Scientist: The target is the GntR-type helix-turn-helix domain of the Vibrio cholerae fatty acid metabolism regulator. The site spans two helices and their adjoining loops.

Target sequence: KSPAGFAEKYIIESIWNGRFPPGSILPAERELSELIGVTRTTLREVLQRLARDGWLTIQHGKPTKVNQF

Starting antibody Fv: VH: EVQLVESGGGLVQPGGSLRLSCAASGFTFSKFFMNWVRQAPGKGLEWVGEIGARVFSYTTHYAESVKGRFTISRDDSKNSLYLQMNSLKTEDTAVYYCARGEAFPKYNDPEYDKEMPWGQGTTVTVSS VL: DIVMTQTPLSLSVTPGQPASISCKSSQSLLGFVFGNKRNWVLQKPGQSPQRLIYEVSNRASGVPDRFSGSGSGTDFTLKISRVEAEDVGVYYCMQDNPGWTFGQGTKLEIK

In silico complex, binder last:
């Protein structure tokens, strides 16, 4: 049970249950890392992985967005 | 001490509108999901809806029975939760409770706030 | 929609005897982080509801150890090892995520 695995499941499950709905904006990294209880470095890794897998859109200088499906 | 106090209940005709309030104290209001639950006379508990904490951008979800007619909002600066009820029906007659959600799990802090406080309720009667 | 079905809907129990209430959910609440949000709630006569059990088997603060919860998948159970007069009221199973779903309630009375 790794911090990255926990954070990944936290975000995916929050998308599924509608708490981070498709098309919405995720909190800033600092807030999101505090919510989940992981380091910002860990969270960045997770967010990049989720973006590669098609869950999120990450753009430099802009809030991270939950993709529409 | 955590307290939740509902107000705004009353008698209203079918098709009318009513706005309920819930005043919160004793906890950091902005960090918690808040819920409305109702109980018709002689019946069980029925969830009405939720509104998310600030970090969840105040996202809302509703029971199908009220979707499109009821709107949940909050004002964290006033520690207040609201329920706007429009197009009221006789089956909306109930005691309405506000209730706080529990704290969410964290990887680095296994300790949970184990409380799920409820208010004392406010009565809404929809009748001709 | 998720449906929570409680059995029995009514109990009449002699003080000192055990009681058991079952709850079945129409869908399993699955997930690594949020999959265990199952609760038991008691509403005593004239009072607001209060949570007794959270996350299937944990007692809320101040709840006597004669109350216990168990379950897996779609089925979970509340047990009272020795019913006391103060235990009268209506017991609801409840599932959190997505939203809250309540069972029909089980009224417990003293015989």
């Amino acid at each position: 049970k790794s911090p990255a695995g926990f954070a990944e499941k936290y975000i995916i499950e929050s998308i599924w249950n509608g708490r981070f709905p498709p098309g919405s904006i995720l909190p800033a990294e600092r807030e999101l890392s505090e919510l989940i209880g992981v380091t910002r470095t860990t969270l960045r890794e997770v967010l990049q992985r989720l973006a590669r897998d098609g869950w999120l859109t990450i753009q430099h200088g802009k809030p991270t967005k939950v993709n529409q499906f | 001490e955590v307290q939740l106090v509902e107000s705004g209940g009353g008698l209203v005709q079918p098709g009318g509108s009513l706005r309920l309030s819930c005043a919160a104290s004793g906890f950091t209001f902005s960090k918690f999901f808040m819920n409305w639950v109702r109980q018709a006379p002689g019946k069980g508990l029925e969830w009405v809806g939720e509104i998310g904490a600030r970090v969840f951008s105040y996202t809302t979800h509703y029971a199908e029975s009220v979707k499109g007619r009821f709107t949940i909002s909050r004002d964290d600066s006033k520690n207040s939760l609201y329920l706007q009820m429009n197009s009221l029906k006789t089956e909306d007659t109930a005691v309405y409770y506000c209730a706080r959600g529990e704290a969410f799990p964290k990887y680095n802090d296994p300790e949970y706030d184990k409380e799920m406080p409820w208010g004392q309720g406010t009565t809404v009667t929809v009748s001709s | 929609d998720i449906v929570m079905t409680q059995t029995p809907l009514s109990l009449s129990v002699t003080p000192g005897q055990p009681a058991s209430i079952s709850c079945k959910s129409s869908q399993s609440l699955l997930g690594f982080v949020f999959g265990n949000k199952r609760n038991w709630v008691l509403q005593k006569p004239g009072q607001s509801p209060q949570r007794l059990i959270y996350e299937v088997s944990n007692r809320a603060s101040g709840v006597p150890d004669r109350f216990s919860g168990s379950g897996s998948g779609t089925d979970f159970t509340l047990k009272i090892s020795r019913v006391e007069a103060e235990d009268v009221g209506v017991y609801y199973c409840m599932q959190d995520n997505p939203g809250w779903t309540f069972g029909q309630g089980t009224k417990l009375e003293i015989k």

Colleague: All structures and binding outcomes here are computed, not measured. Binder residues carry HC or LC, for heavy or light chain; all others are the target's. Numbering is sequential along each chain. Each variant is compared with the best design so far, the template.

Scientist: What happens to affinity with HC Phe56→Trp + HC Phe104→Gln? Both phenylalanines touch Arg19, and the first also meets Phe20 and Leu35.

Colleague: Predicted affinity holds steady, so the template stays. The tryptophan additionally reaches Tyr10 and Ser14, and the glutamine hydrogen-bonds to Arg19. However, HC Asn108 loses Gly37, and LC Lys37 nears the like-charged Arg19, possibly cancelling those gains.

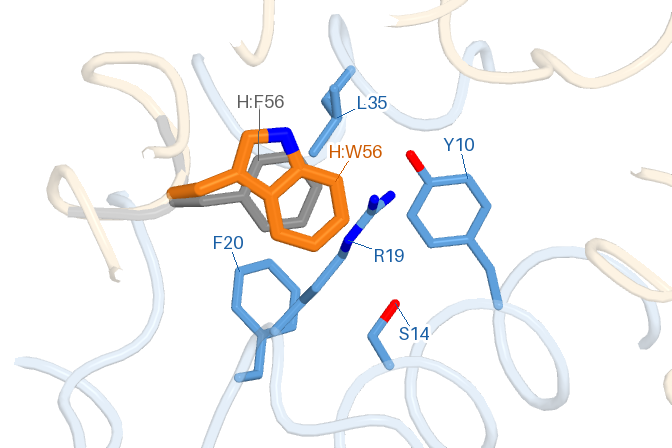
HC Phe56→Trp, with the old side chain gray, the new one orange, and target Tyr10, Ser14, Arg19, Phe20 and Leu35 blue. Each close-up shows one of several predicted models, with close polar atoms joined by dashes; the text follows the consensus of the predictions, so the two can differ.

Scientist: How would HC Phe56→Tyr + LC Asn97→Gln change engagement? This alters the same ring, plus an asparagine without lasting target contact.

Colleague: Modelled engagement is essentially unchanged, and neither is kept. Tyrosine preserves the ring's contacts and hydrogen-bonds to Tyr10, while LC Phe34 loses its backbone bond to Glu13. HC position 56 appears to accept various aromatics.

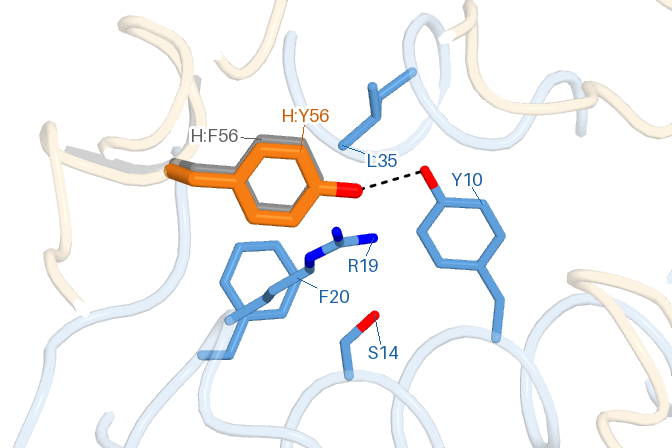
HC Phe56→Tyr with target Tyr10, Arg19, Phe20 and Leu35.

Scientist: How does HC Phe104→Leu + LC Asn97→Leu compare? It replaces a ring against Arg19 and that same asparagine.

Colleague: It outperforms the template in predicted affinity and replaces it. HC Leu104 only grazes Tyr10, Arg19 and Leu35, and LC Leu97 has no stable contact, so the contacts don't explain the gain.

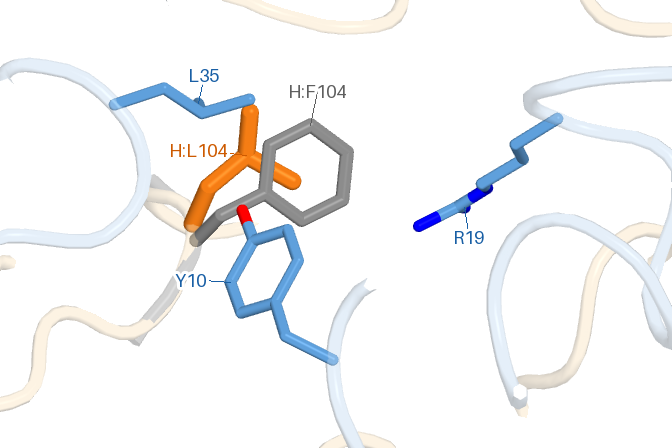
HC Phe104→Leu with target Tyr10, Arg19 and Leu35.

Scientist: What does HC Phe33→Trp + HC Tyr107→Glu do to affinity? The phenylalanine rests on Arg19. The tyrosine lies against Ser2, Pro3, Phe6 and Val38 and hydrogen-bonds to the Lys1 and Ile36 backbones.

Colleague: Computed affinity falls, so both are dropped. Tryptophan still meets Arg19, but glutamate loses the tyrosine's contacts, and the Arg19 salt bridge shifts from HC Glu50 to HC Glu102. A carboxylate probably suits the tyrosine's largely nonpolar patch poorly.

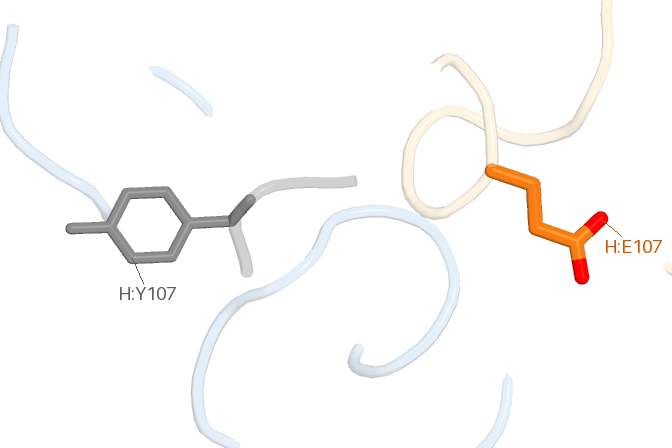
HC Tyr107→Glu, with the old binder overlaid on the new pose and no target residue close enough to draw.

Scientist: How would HC Val55→Ile + HC Gly101→Glu affect engagement? The valine touches Pro27, Glu31 and Leu35; the glycine has no regular partner.

Colleague: Predicted engagement strengthens slightly, making this the template. Isoleucine keeps the same neighbours, and glutamate forms a salt bridge with Arg19. Charge pairing, fuller packing or both could be responsible.

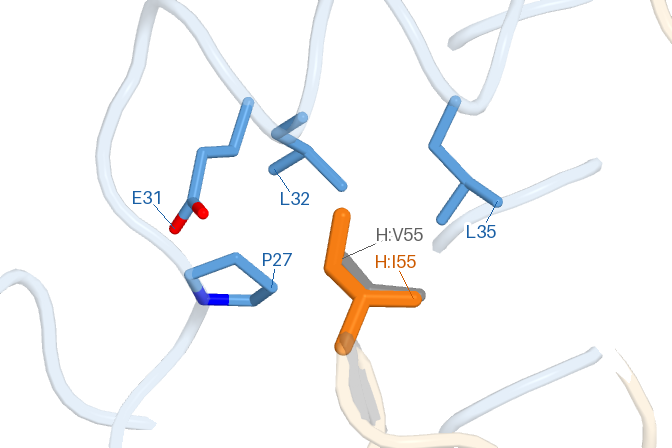
HC Val55→Ile with target Pro27, Glu31, Leu32 and Leu35.

Scientist: Where does HC Phe33→Trp + LC Phe34→Asn + LC Leu97→Gln stand? HC Phe33 contacts Arg19, LC Phe34 contacts Tyr10 and Glu13, and the leucine lacks a partner.

Colleague: It edges ahead in modelled affinity, and all three carry forward. Tryptophan stays on Arg19, now joined by HC His61, while asparagine merely brushes Glu13 and glutamine stays unengaged. No single mutation can take the credit.

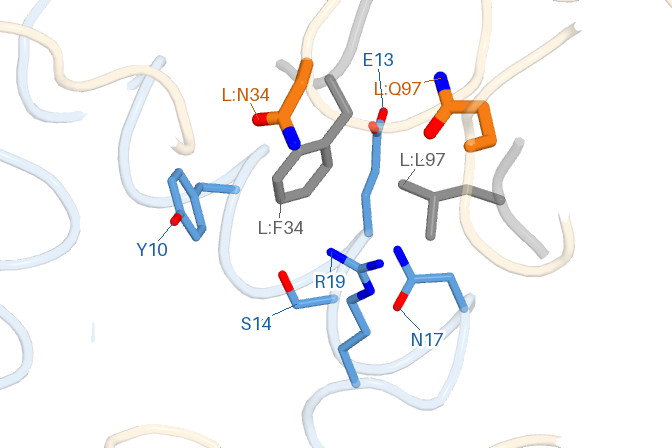
LC Phe34→Asn + LC Leu97→Gln with target Tyr10, Glu13, Ser14, Asn17 and Arg19.

Scientist: What happens with HC Trp33→Phe + LC Gly31→Ser? The tryptophan lies on Arg19, and the glycine skims Glu13.

Colleague: Expected affinity stays level, so the template stands. Serine hydrogen-bonds to Glu13, but LC Val33 loses its backbone bond there, perhaps an even trade. Phenylalanine still contacts Arg19, suggesting either ring serves.

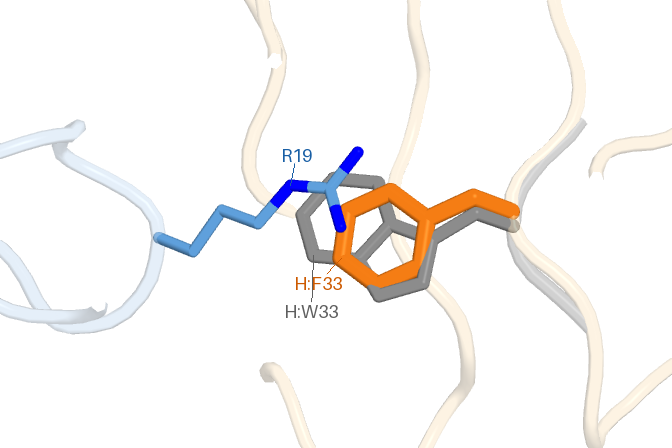
HC Trp33→Phe with target Arg19.

Scientist: How would HC Glu101→Ser + LC Phe32→Leu + LC Pro98→Arg change engagement? In order, the originals pair with Arg19, graze Glu13 and touch Asn17.

Colleague: Computed engagement barely moves, and none is kept. Leucine contacts Lys9, Ile12, Glu13 and Trp16, and arginine retains Asn17. Arg19 loses its salt bridges from HC positions 50 and 101, which may offset the added packing.

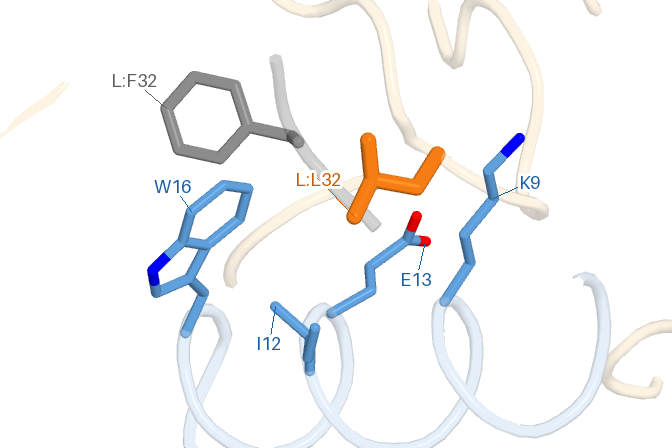
LC Phe32→Leu with target Lys9, Ile12, Glu13 and Trp16, the old binder overlaid on the new pose.

Scientist: How does HC Trp33→Tyr + HC Lys106→Asn + LC Phe32→Tyr compare? The tryptophan meets Arg19, the lysine touches Ile36 and bonds to the Glu34 backbone, and the phenylalanine skims Glu13.

Colleague: It falls short in predicted affinity and is set aside. Both tyrosines contact Arg19, and asparagine bonds to the Glu34 and Leu35 backbones. HC His61 loses Gly18 and Arg19, a plausible cost that can't be assigned to one mutation.

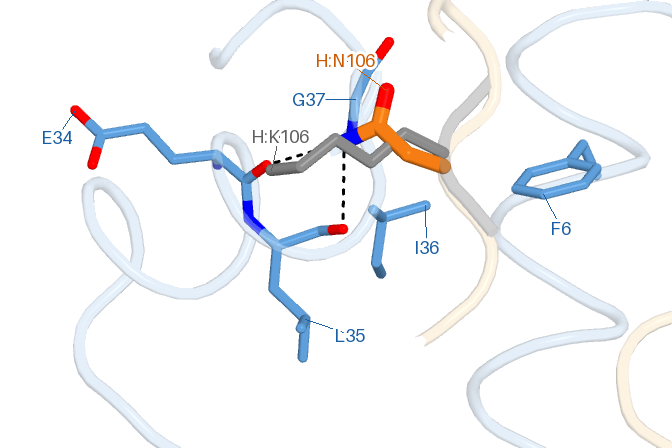
HC Lys106→Asn with target Glu34, Leu35, Ile36 and Gly37.

Scientist: What happens to affinity with HC Phe56→Gln + HC Pro105→Val? The ring sits against Arg19, Phe20 and Leu35; the proline lightly touches Phe6, Tyr10, Leu35 and Ile36.

Colleague: Modelled affinity falls sharply, so the template stays. Neither new residue reaches Leu35, and HC Glu50 loses its Arg19 salt bridge. Polar glutamine probably cannot replace a ring on this hydrophobic surface, though losing proline's rigidity may also matter.

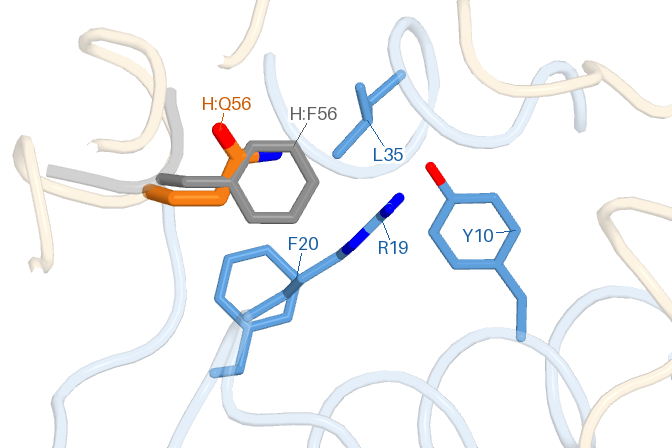
HC Phe56→Gln with target Tyr10, Arg19, Phe20 and Leu35.

Scientist: How would HC Ile55→Tyr + HC Tyr107→Ala + LC Pro98→Glu alter engagement? The isoleucine meets Pro27, Glu31 and Leu35, HC Tyr107 covers the Pro3 and Phe6 patch, and the proline touches Asn17.

Colleague: Predicted engagement weakens, and none carries forward. HC Tyr55 trades Pro27 for a hydrogen bond to Glu34, and glutamate leaves Asn17. Alanine retains only Phe6 and the Ile36 backbone bond, so lost ring packing is a likely contributor.

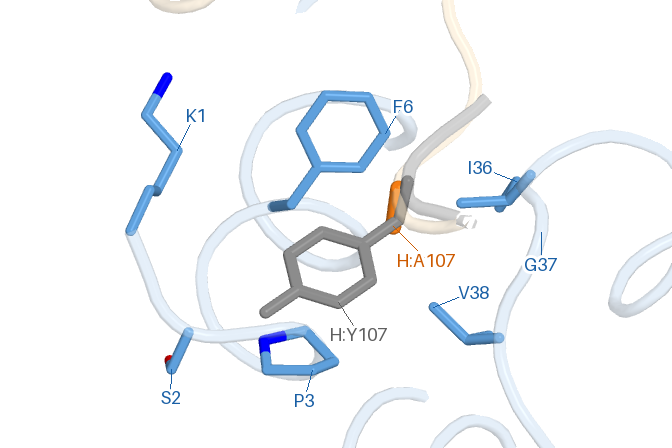
HC Tyr107→Ala with target Lys1, Ser2, Pro3, Phe6, Ile36 and Val38.

Scientist: How does HC Asn108→Leu + LC Pro98→Gln measure up? The asparagine shares a backbone hydrogen bond with Gly37, and the proline rests on Asn17.

Colleague: It closely matches the template's computed affinity and isn't adopted. Leucine loses Gly37, and glutamine only brushes Asn17. Those contacts may be dispensable, or offset by new packing elsewhere on Lys1, Trp16 and Leu35.

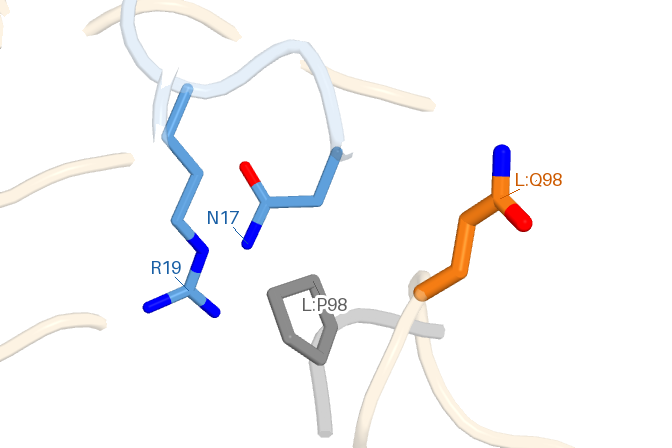
LC Pro98→Gln with target Asn17 and Arg19.

Scientist: What does HC Glu50→Asp + LC Asn34→Ile do? The glutamate pairs with Arg19, and the asparagine grazes Glu13.

Colleague: Predicted affinity holds steady, leaving the template in place. Aspartate loses the salt bridge, presumably being too short. Isoleucine's contacts with Tyr10, Glu13 and Ser14 may compensate.

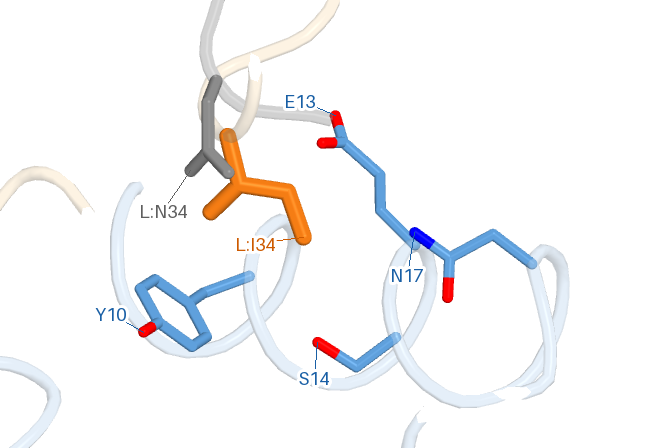
LC Asn34→Ile with target Tyr10, Glu13, Ser14 and Asn17.

Scientist: How would HC Pro105→Asp + LC Phe32→His + LC Pro98→Ser change engagement? HC Pro105 skims the surface around Tyr10 and Leu35, the phenylalanine grazes Glu13, and LC Pro98 meets Asn17.

Colleague: Modelled engagement is about the same, so none is kept. Histidine hydrogen-bonds to Glu13, while aspartate and serine make only glancing contacts. HC Pro105 seems replaceable, pointing toward HC Phe56→Gln as the source of the earlier sharp drop, without proving it.

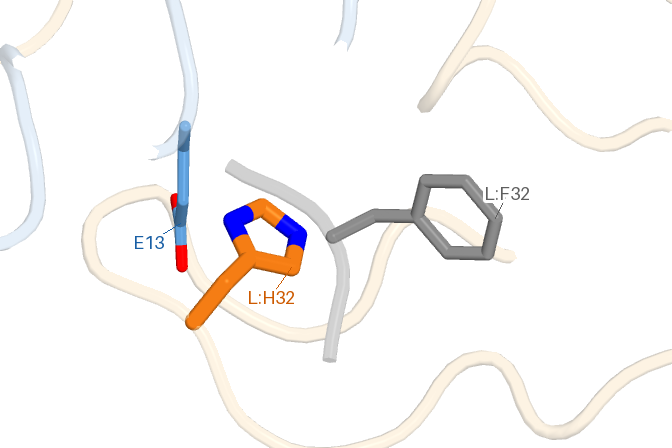
LC Phe32→His with target Glu13, the old binder overlaid on the new pose.

Scientist: Which design is best overall?

Colleague: The one carrying HC Phe33→Trp + HC Val55→Ile + HC Gly101→Glu + HC Phe104→Leu + LC Phe34→Asn + LC Asn97→Gln. Its predicted binding is far better than the starting design's, and its interface is modelled with confidence.

Its sequence: VH: EVQLVESGGGLVQPGGSLRLSCAASGFTFSKFWMNWVRQAPGKGLEWVGEIGARIFSYTTHYAESVKGRFTISRDDSKNSLYLQMNSLKTEDTAVYYCAREEALPKYNDPEYDKEMPWGQGTTVTVSS VL: DIVMTQTPLSLSVTPGQPASISCKSSQSLLGFVNGNKRNWVLQKPGQSPQRLIYEVSNRASGVPDRFSGSGSGTDFTLKISRVEAEDVGVYYCMQDQPGWTFGQGTKLEIK

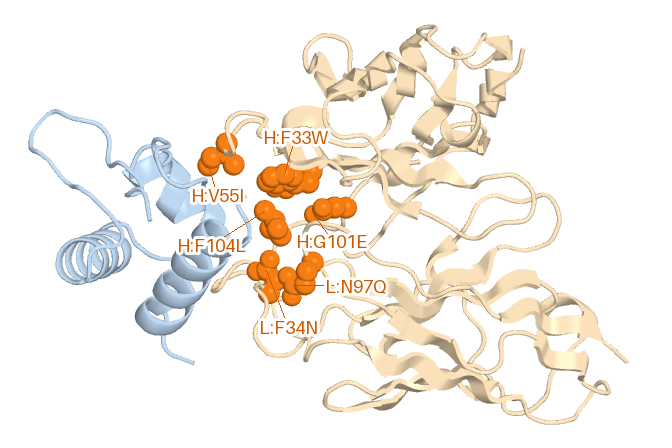
The final complex, with the target pale blue, the binder pale orange, and side chains that differ from the start as orange spheres.

Scientist: What does this target want from a binder?

Colleague: The predictions favor surrounding Arg19 with aromatics at HC positions 33 and 56 and glutamates at HC positions 50 and 101, with HC His61 against Gly18. HC Ile55 and HC Phe56 supply hydrophobic cover for Leu35, HC Tyr107 spans the Pro3 and Phe6 patch, and HC positions 106 to 108 hydrogen-bond to the target's backbone. Leucine appears to suit HC position 104, while the light chain near Glu13 seems more permissive.

They argue against a polar, nonaromatic residue at HC position 56 or a small or acidic one at HC position 107, although those mutations never appear alone. New contacts that displace existing ones often bring no predicted gain.